User: A tryptophan in a loop marks this site on a DUF192 domain-containing protein from Alphaproteobacteria. How does the starting nanobody meet it?

Target: MRKFFLPMPVLLLVMALWTGDAVAQGAASFERSGLIIETAQGQQHRFDVEMAVTPAQQAQGLMFRQQMAPEAGMLFLYDRPQGVAMWMKNTLIPLDMFFIDAKGRITGIEERTVPFSTQTIESPGLASAVLELNAGTAERLGIRVGDRLVHPAFR

Starting nanobody: EVQLLESGGGEVQPGGSLRLSCAASGFTFSSYDMSWYRQAPGKQREWVSTINIRGNTGYAESVKGRFTISRDNAKNTLYLQMSSLRAEDTAVYYCAKDDYPFTRGGYPKFSWGQGTLVTVKP

The two are predicted to dock like this:
């Protein structure tokens, strides 16, 4: 029975080192969370978003993603209401960007952003969050300024 | 000291072509994303094109298919090949170094060149 003491962890470490990317890339990781957009007409649209809360997560954002599932997205959550500037630096997929106030209301929408653009996209006022979804989502689902996000981050 | 020196601007007829160059010094050119911006009289400076350190490129919709950004890391030079020029392309064109990364929740930070004027005759 002592013949099984060869450590499986050693083999796993070798496999992890084979991927060759852990330290040199500096990639942020993101917790996932459920989010609902509730329209003024009472429609509810559910998404499974990655949370960008730390400065490193927010700097990374959706950079280098080659695709994103239709129900996926990213919620950038700030520690206080503030003016926010977003951009498409190193972002390969076009997005719809939603600016969100402290009560979870959409205050502005930038539809179909241009990949790789470093032109700034400014919040229309103070924002507590930004939601990024695939381009065309706002039009397809009828999401408009004034609609509400239902998520634990907003009352 | 970061220096960016644009050249190659001038007057051109509609439908013509120009090639802009930006000679870079004072930093490791190959380690930074580079962009072209332009500013027409009375307008805000606007993004034209970006090339990242991996060679991926992006273009504003108004120039896509007409302009080509490229870089030569051996010569520390950024290029913008412009073709099918229109009156609306008249502007001062700026080379921009992305001064990556540290602006949380604020505007991107760039180092700018002095600009080169492109005039497309009406």
């Amino acid at each position: 029975m002592r013949k099984f003491f060869l450590p499986m962890p050693v083999l796993l470490l070798v496999m992890a080192l084979w991927t060759g990317d852990a330290v040199a890339q500096g990639a942020a990781s993101f917790e996932r969370s459920g989010l609902i957009i509730e329209t003024a007409q009472g429609q509810q649209h559910r998404f499974d978003v990655e949370m960008a809360v730390t400065p490193a997560q927010q700097a990374q954002g959706l950079m280098f993603r080659q695709q994103m599932a239709p129900e996926a997205g990213m919620l950038f959550l700030y520690d206080r209401p503030q003016g926010v500037a977003m951009w498409m630096k190193n972002t390969l997929i076009p997005l719809d960007m939603f600016f969100i106030d402290a009560k979870g209301r959409i205050t502005g929408i930038e539809e179909r952003t241009v990949p790789f653009s470093t032109q700034t996209i400014e919040s229309p006022g103070l924002a507590s969050a930004v939601l990024e979804l695939n381009a065309g989502t706002a039009e397809r689902l009828g999401i408009r300024v004034g609609d509400r996000l239902v998520h634990p981050a907003f009352r | 000291e970061v220096q960016l020196l644009e050249s190659g601007g001038g007057e051109v007829q509609p439908g013509g072509s120009l090639r802009l160059s930006c000679a870079a010094s004072g930093f490791t050119f190959s380690s930074y994303d580079m962009s072209w911006y332009r500013q027409a009289p009375g307008k805000q400076r606007e993004w034209v094109s970006t090339i990242n350190i991996r060679g991926n490129t992006g273009y504003a919709e108004s120039v896509k298919g007409r302009f080509t950004i490229s870089r030569d890391n051996a010569k520390n030079t950024l290029y913008l090949q412009m073709s099918s020029l229109r009156a609306e392309d008249t502007a001062v064109y700026y080379c921009a170094k992305d001064d990556y990364p540290f602006t949380r929740g604020g505007y991107p930070k760039f180092s700018w060149g002095q600009g080169t004027l492109v005039t497309v005759k009406p």

Reply: That tryptophan, target Trp87, lies against Pro108 and Phe110 of the binder's CDR3 loop. Binder Asp98 pairs with target Lys89, binder Asp33 and Asn52 hydrogen-bond to target Asn90, and the binder's framework residues Tyr37 and Trp47 meet the loop around target Thr118. Numbering runs sequentially along each chain, without an antibody scheme. All structures and binding changes here are computed from modelled interfaces rather than measured.

User: Is Tyr100→Ser + Tyr107→Arg bad news for binding?

Reply: No, the prediction is good news. Binder Arg107 keeps the tyrosine's contact with target Ala85 and adds a salt bridge to target Glu122. Binder Ser100 settles against target Trp87, where the tyrosine only grazed target Lys89. Binder Phe110 leaves that tryptophan, while binder Phe102 gains target Gln60, Met63 and Phe64. Either mutation could be responsible, and both enter the baseline, the best design so far.

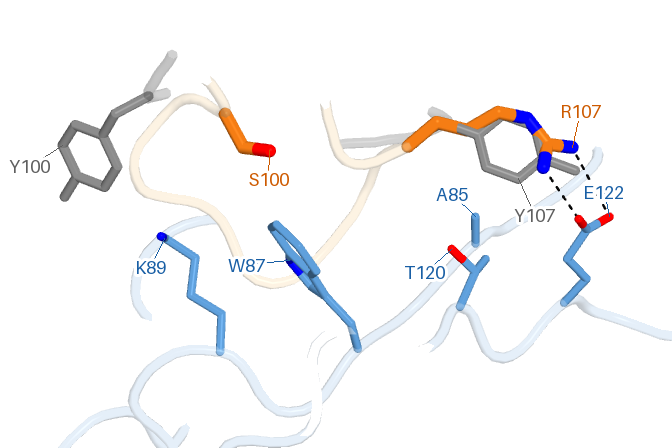
Tyr100→Ser + Tyr107→Arg, with old side chains gray, new ones orange, and target Ala85, Trp87, Lys89 and Glu122 blue. These views use one predicted model apiece and draw its polar contacts as dashes; the text goes by what most predictions agree on, which may be fewer bonds.

User: Would Ser35→Thr bind any differently from the baseline?

Reply: Essentially no differently, as modelled. Both residues just brush target Thr118, so the extra methyl seems to add little. Ser35 stays.

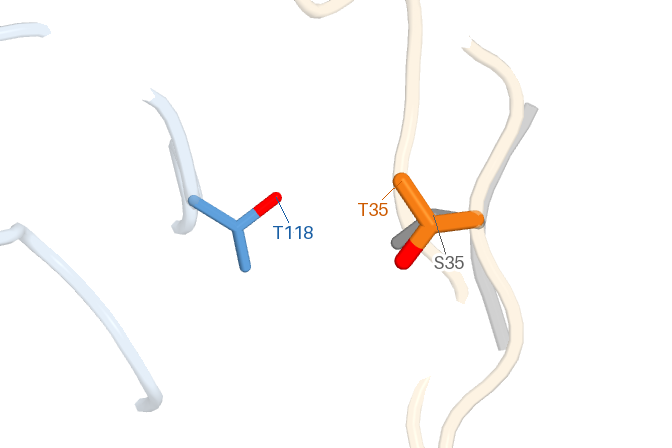
Ser35→Thr beside target Thr118.

User: Is it correct that Asp33→Phe outperforms the baseline?

Reply: No, it is predicted to underperform by a wide margin. In the baseline, binder Asp33 forms a salt bridge with target Lys89, which phenylalanine cannot do. The design has no reliable pose, so blaming the lost charge is an inference.

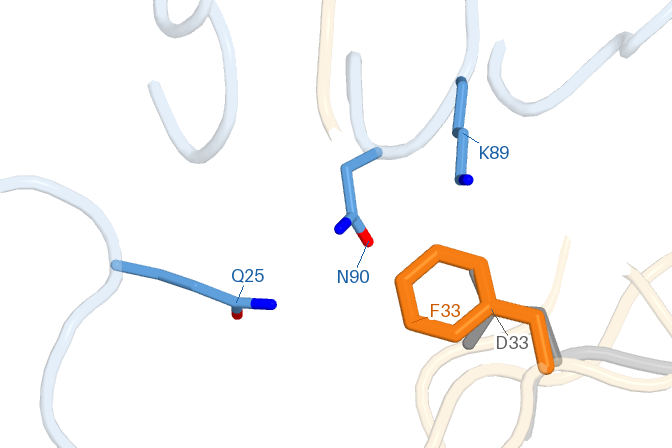
Asp33→Phe with target Lys89 and Asn90.

User: Is Asp33→Ser + Gly105→Tyr a stronger binder or a weaker one?

Reply: A far weaker one, by prediction. Serine removes the charge facing target Lys89, and tyrosine adds bulk where glycine skimmed target Ala85 and Met86. The binder cannot be placed with confidence, and the two effects cannot be separated.

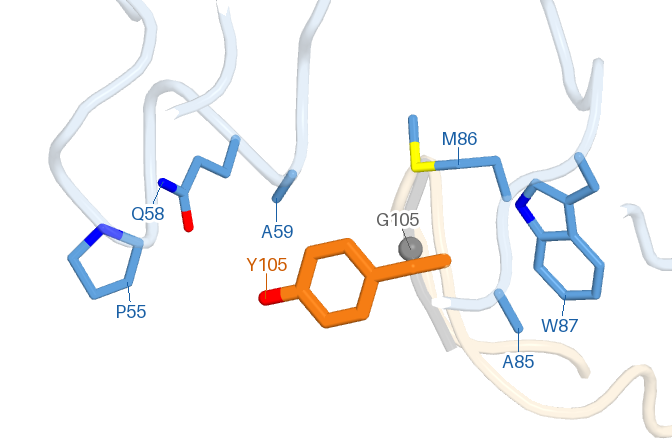
Gly105→Tyr with target Gln58, Ala59, Ala85 and Met86.

User: Is Phe102→Arg bad news?

Reply: Yes, very bad news for predicted binding. The ring's packing against target Gln60, Met63 and Phe64 gives way to faint contact with target Ala59, Met63 and Lys89. Binder Trp47 also loses a backbone hydrogen bond to target Gln119, though binder Asp33 gains a bond to target Asn90. A positive charge near the target lysine may compound the lost packing.

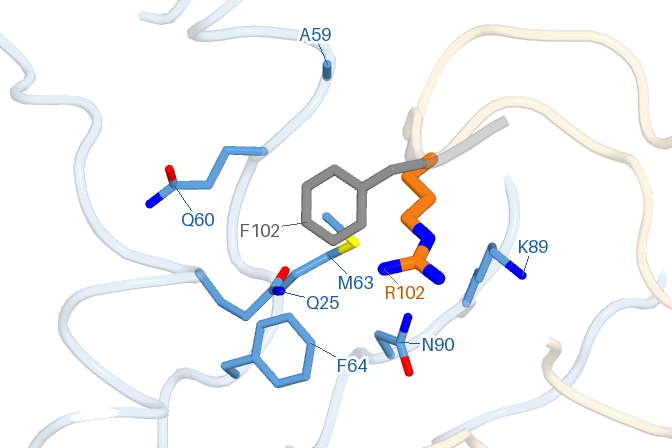
Phe102→Arg among target Gln60, Met63, Phe64 and Lys89.

User: Would Asp33→Lys + Asp98→Glu change binding?

Reply: Yes, it is expected to bind much more weakly. Both binder aspartates pair with target Lys89, and this design reverses one charge and lengthens the other side chain. Repulsion is plausible, but no dependable pose emerges, and the glutamate's own effect is unknown.

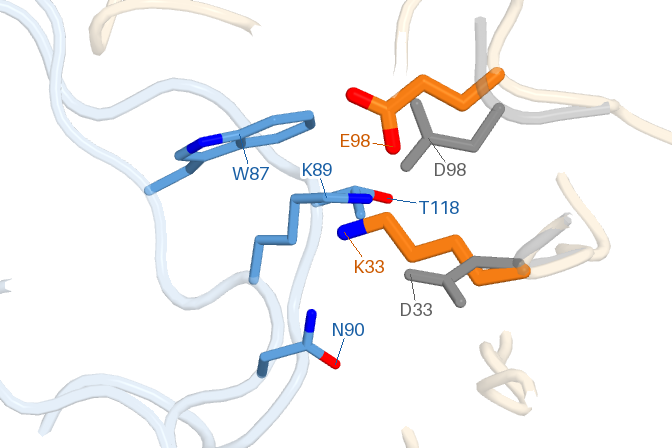
Asp33→Lys + Asp98→Glu laid onto the baseline's pose, near target Lys89 and Asn90.

User: Does Asp33→Phe + Gly58→Phe outperform the baseline?

Reply: No, its computed binding falls far short. The acid facing target Lys89 goes, a ring replaces a glycine lightly touching target Pro115 and Phe116, and the pose is uncertain. Asp33→Phe already fares very poorly alone, so this says little about binder position 58.

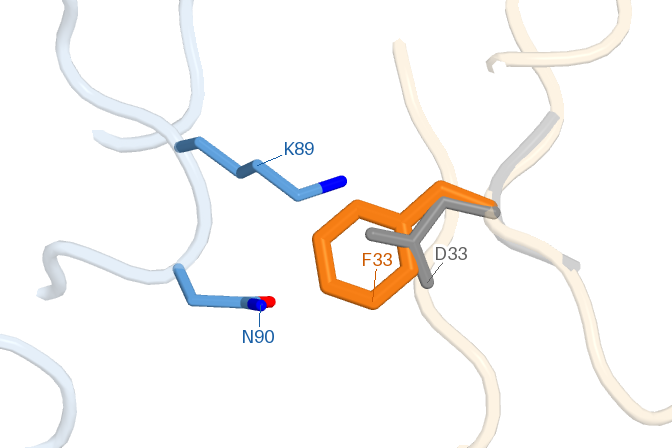
Asp33→Phe laid onto the baseline's pose, with target Lys89 and Asn90.

User: Which describes Ser100→Val, stronger or weaker?

Reply: Weaker, in the prediction. Serine's contact with target Trp87 is traded for a backbone hydrogen bond to target Lys89. Binder Asp33, Pro101 and Phe110 also gain contacts, so the contacts do not readily explain the decline. Ser100 stays.

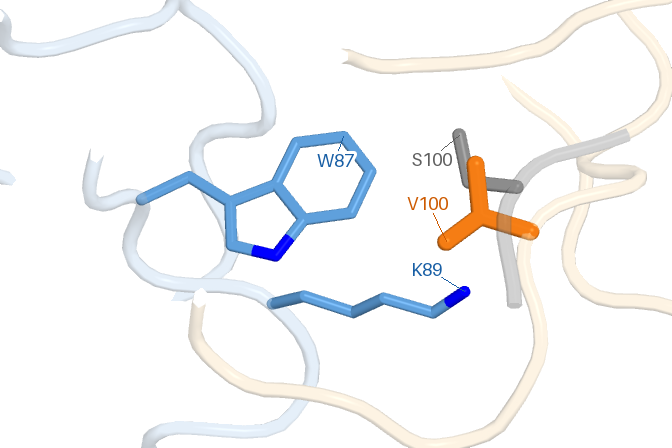
Ser100→Val beside target Trp87 and Lys89.

User: Is Asp33→Tyr bad news for binding?

Reply: Yes, the predicted loss is large. Tyrosine can hydrogen-bond but cannot replace the salt bridge to target Lys89, and no trustworthy pose results. Together with the other replacements here, this suggests a need for negative charge.

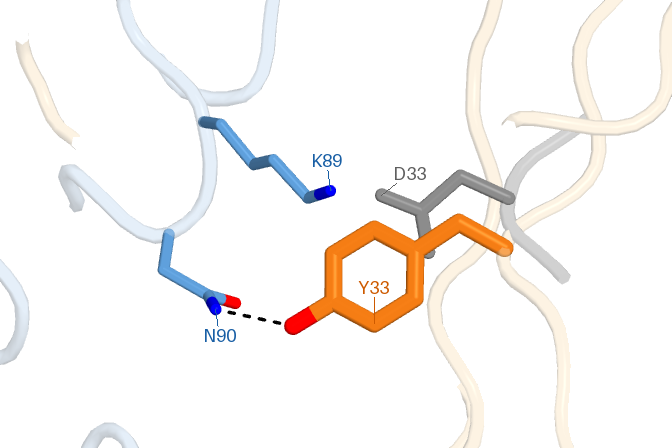
Asp33→Tyr with target Lys89 and Asn90.

User: Would Asn56→Met leave binding any different?

Reply: Yes, it is modelled as much stronger. In the binder's CDR2, asparagine rests against target Phe116, while methionine reaches both that ring and target Phe64. A flexible, nonpolar chain probably suits these aromatic neighbours better than a short amide. Met56 joins the baseline.

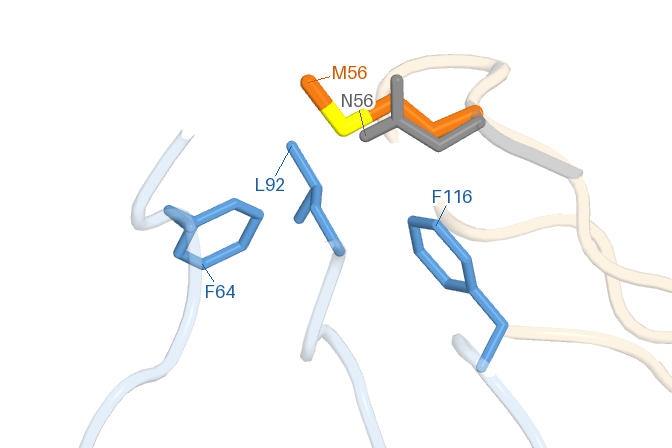
Asn56→Met with target Phe64, Leu92 and Phe116.

User: Is it correct that Thr50→Arg + Pro108→Trp beats this baseline?

Reply: No, it is predicted to do far worse. Binder Thr50 sits at the edge of contact with target Phe116 and Thr118, and binder Pro108 lies against target Trp87. The larger replacements may crowd the interface, but without a reliable pose or separate designs, neither can be singled out.

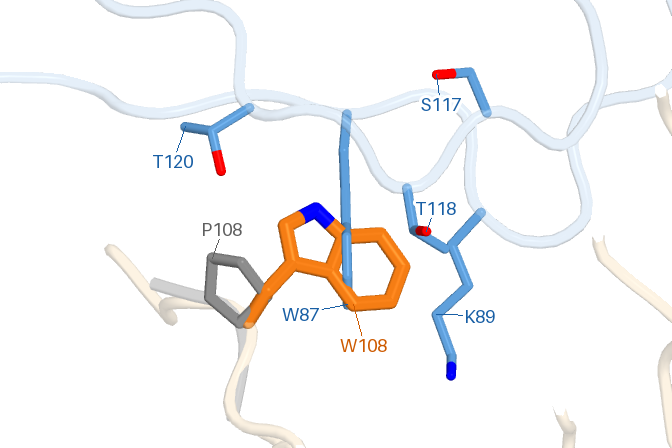
Pro108→Trp laid onto the baseline's pose, near target Trp87, Thr118 and Thr120.

User: Is Ser35→Thr + Arg54→Met stronger or weaker?

Reply: Neither; computed binding is about equivalent. Binder position 35 still grazes target Thr118, and methionine lies against target Phe64 as arginine does, suggesting that this contact needs no charge. Neither mutation is kept.

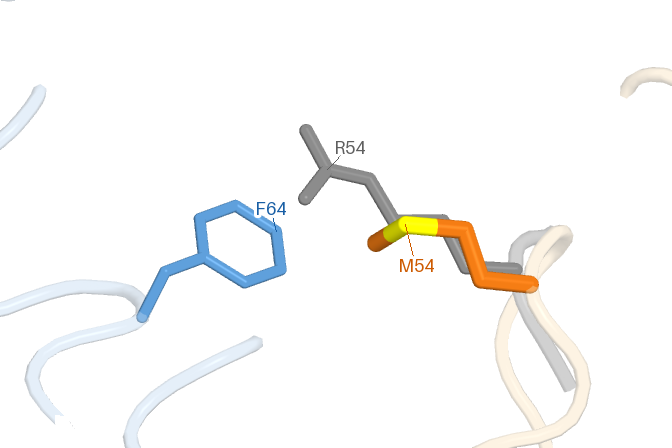
Arg54→Met beside target Phe64.

User: Does Met56→Phe spell bad news?

Reply: Yes, predicted binding weakens. Both side chains meet target Phe64 and Phe116, so the contact partners alone give no explanation. Methionine may adapt to the space better than a rigid ring, and it stays.

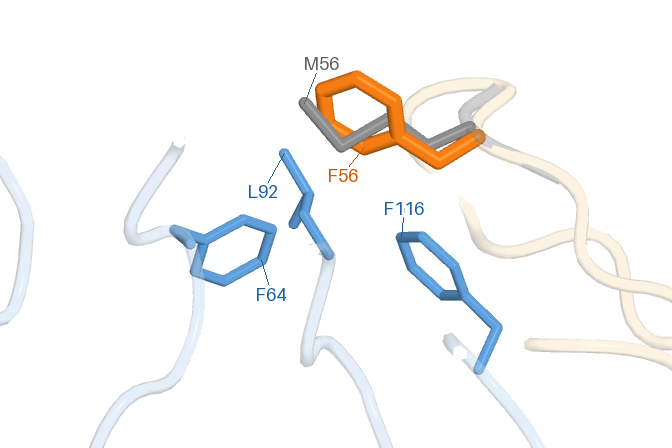
Met56→Phe with target Phe64, Leu92 and Phe116.

User: Would Phe102→Pro + Gly105→Val bind any differently?

Reply: Yes, more strongly, according to the prediction. Proline gives up the ring's packing and only skims target Ala59, Met63 and Lys89. Valine fits against target Gln58 and Met86, where glycine offered little, and binder Arg104 shifts its packing from target Met86 to Trp87. Proline has the same faint contacts as arginine at 102 but no charge, and both mutations may stiffen CDR3. Neither earns the credit alone, and both enter the baseline.

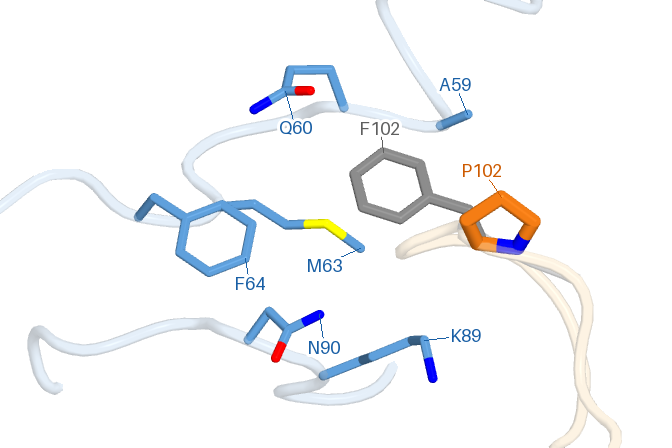
Phe102→Pro among target Ala59, Gln60, Met63, Phe64 and Lys89.

User: Is it fair to say Thr50→Ile + Val105→Tyr outperforms the baseline?

Reply: No, it is expected to underperform badly. Isoleucine makes firmer contact with target Phe116, and tyrosine keeps target Gln58 while swapping target Met86 for Ala59. Despite some gains elsewhere, binder Tyr37 loses its hydrogen bond to the backbone of target Thr118, and binder Trp47 and Arg104 lose their packing with target Gln119 and Trp87, respectively. Added bulk at either position may shift the binder.

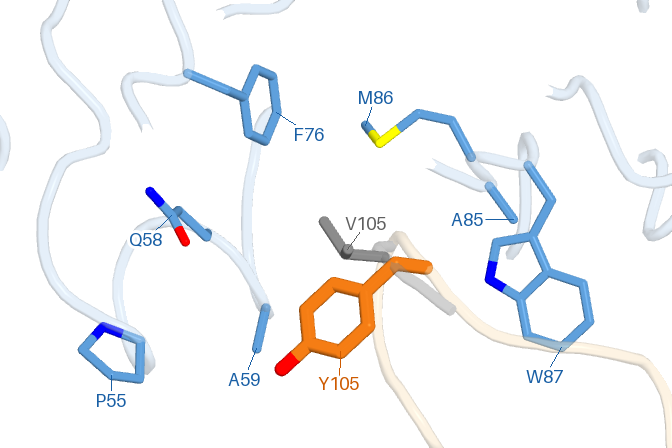
Val105→Tyr with target Gln58, Ala59, Met86 and Trp87.

User: Which better describes Ser35→Arg, a stronger binder or a weaker one?

Reply: A weaker one, as modelled. Arginine reaches target Trp87 and presses on target Thr118, which serine hardly meets, but it brings positive charge close to target Lys89. Binder Tyr37, Trp47 and Arg104 lose the same contacts as in the previous design. Repulsion and crowding probably outweigh the new packing, and Ser35 stays.

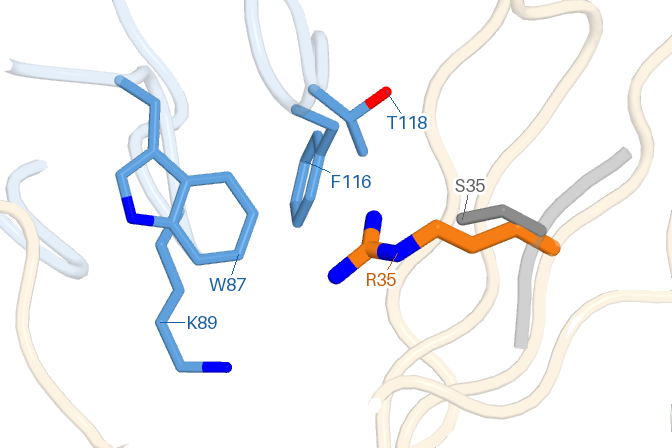
Ser35→Arg with target Trp87, Lys89, Phe116 and Thr118.

User: Which design ranks highest overall?

Reply: The one carrying Asn56→Met + Tyr100→Ser + Phe102→Pro + Gly105→Val + Tyr107→Arg. It is predicted to bind far better than the start, with a confidently modelled interface.

Its sequence: EVQLLESGGGEVQPGGSLRLSCAASGFTFSSYDMSWYRQAPGKQREWVSTINIRGMTGYAESVKGRFTISRDNAKNTLYLQMSSLRAEDTAVYYCAKDDSPPTRVGRPKFSWGQGTLVTVKP

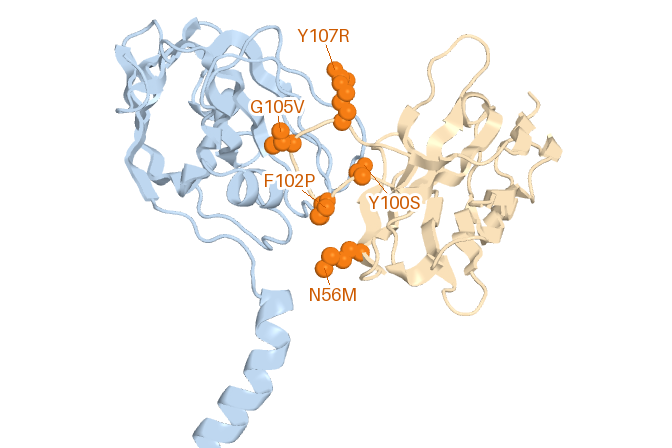
The whole final complex, with the target pale blue, the binder pale orange, and side chains that differ from the start as orange spheres.

User: What does this target want from a binder?

Reply: The predictions favor aspartates at binder positions 33 and 98 facing target Lys89, with the clearest evidence for Asp33. They also favor flexible, nonpolar methionine at binder position 56, against target Phe64 and Phe116, over an amide or a ring. Binder position 54 appears to accept arginine or methionine.

In CDR3, they favor small Ser100 and Pro108 against target Trp87, Arg107 opposite target Glu122, and Pro102 together with Val105, though much of that evidence comes from paired mutations. Binder Arg104 ties this loop down through backbone hydrogen bonds and a salt bridge to target Glu132, while binder Tyr37 and Trp47 hold the loop around target Thr118.

They disfavor removing the acid at binder position 33, placing positive charge near target Lys89, and adding bulk that gains local packing at the expense of those framework contacts.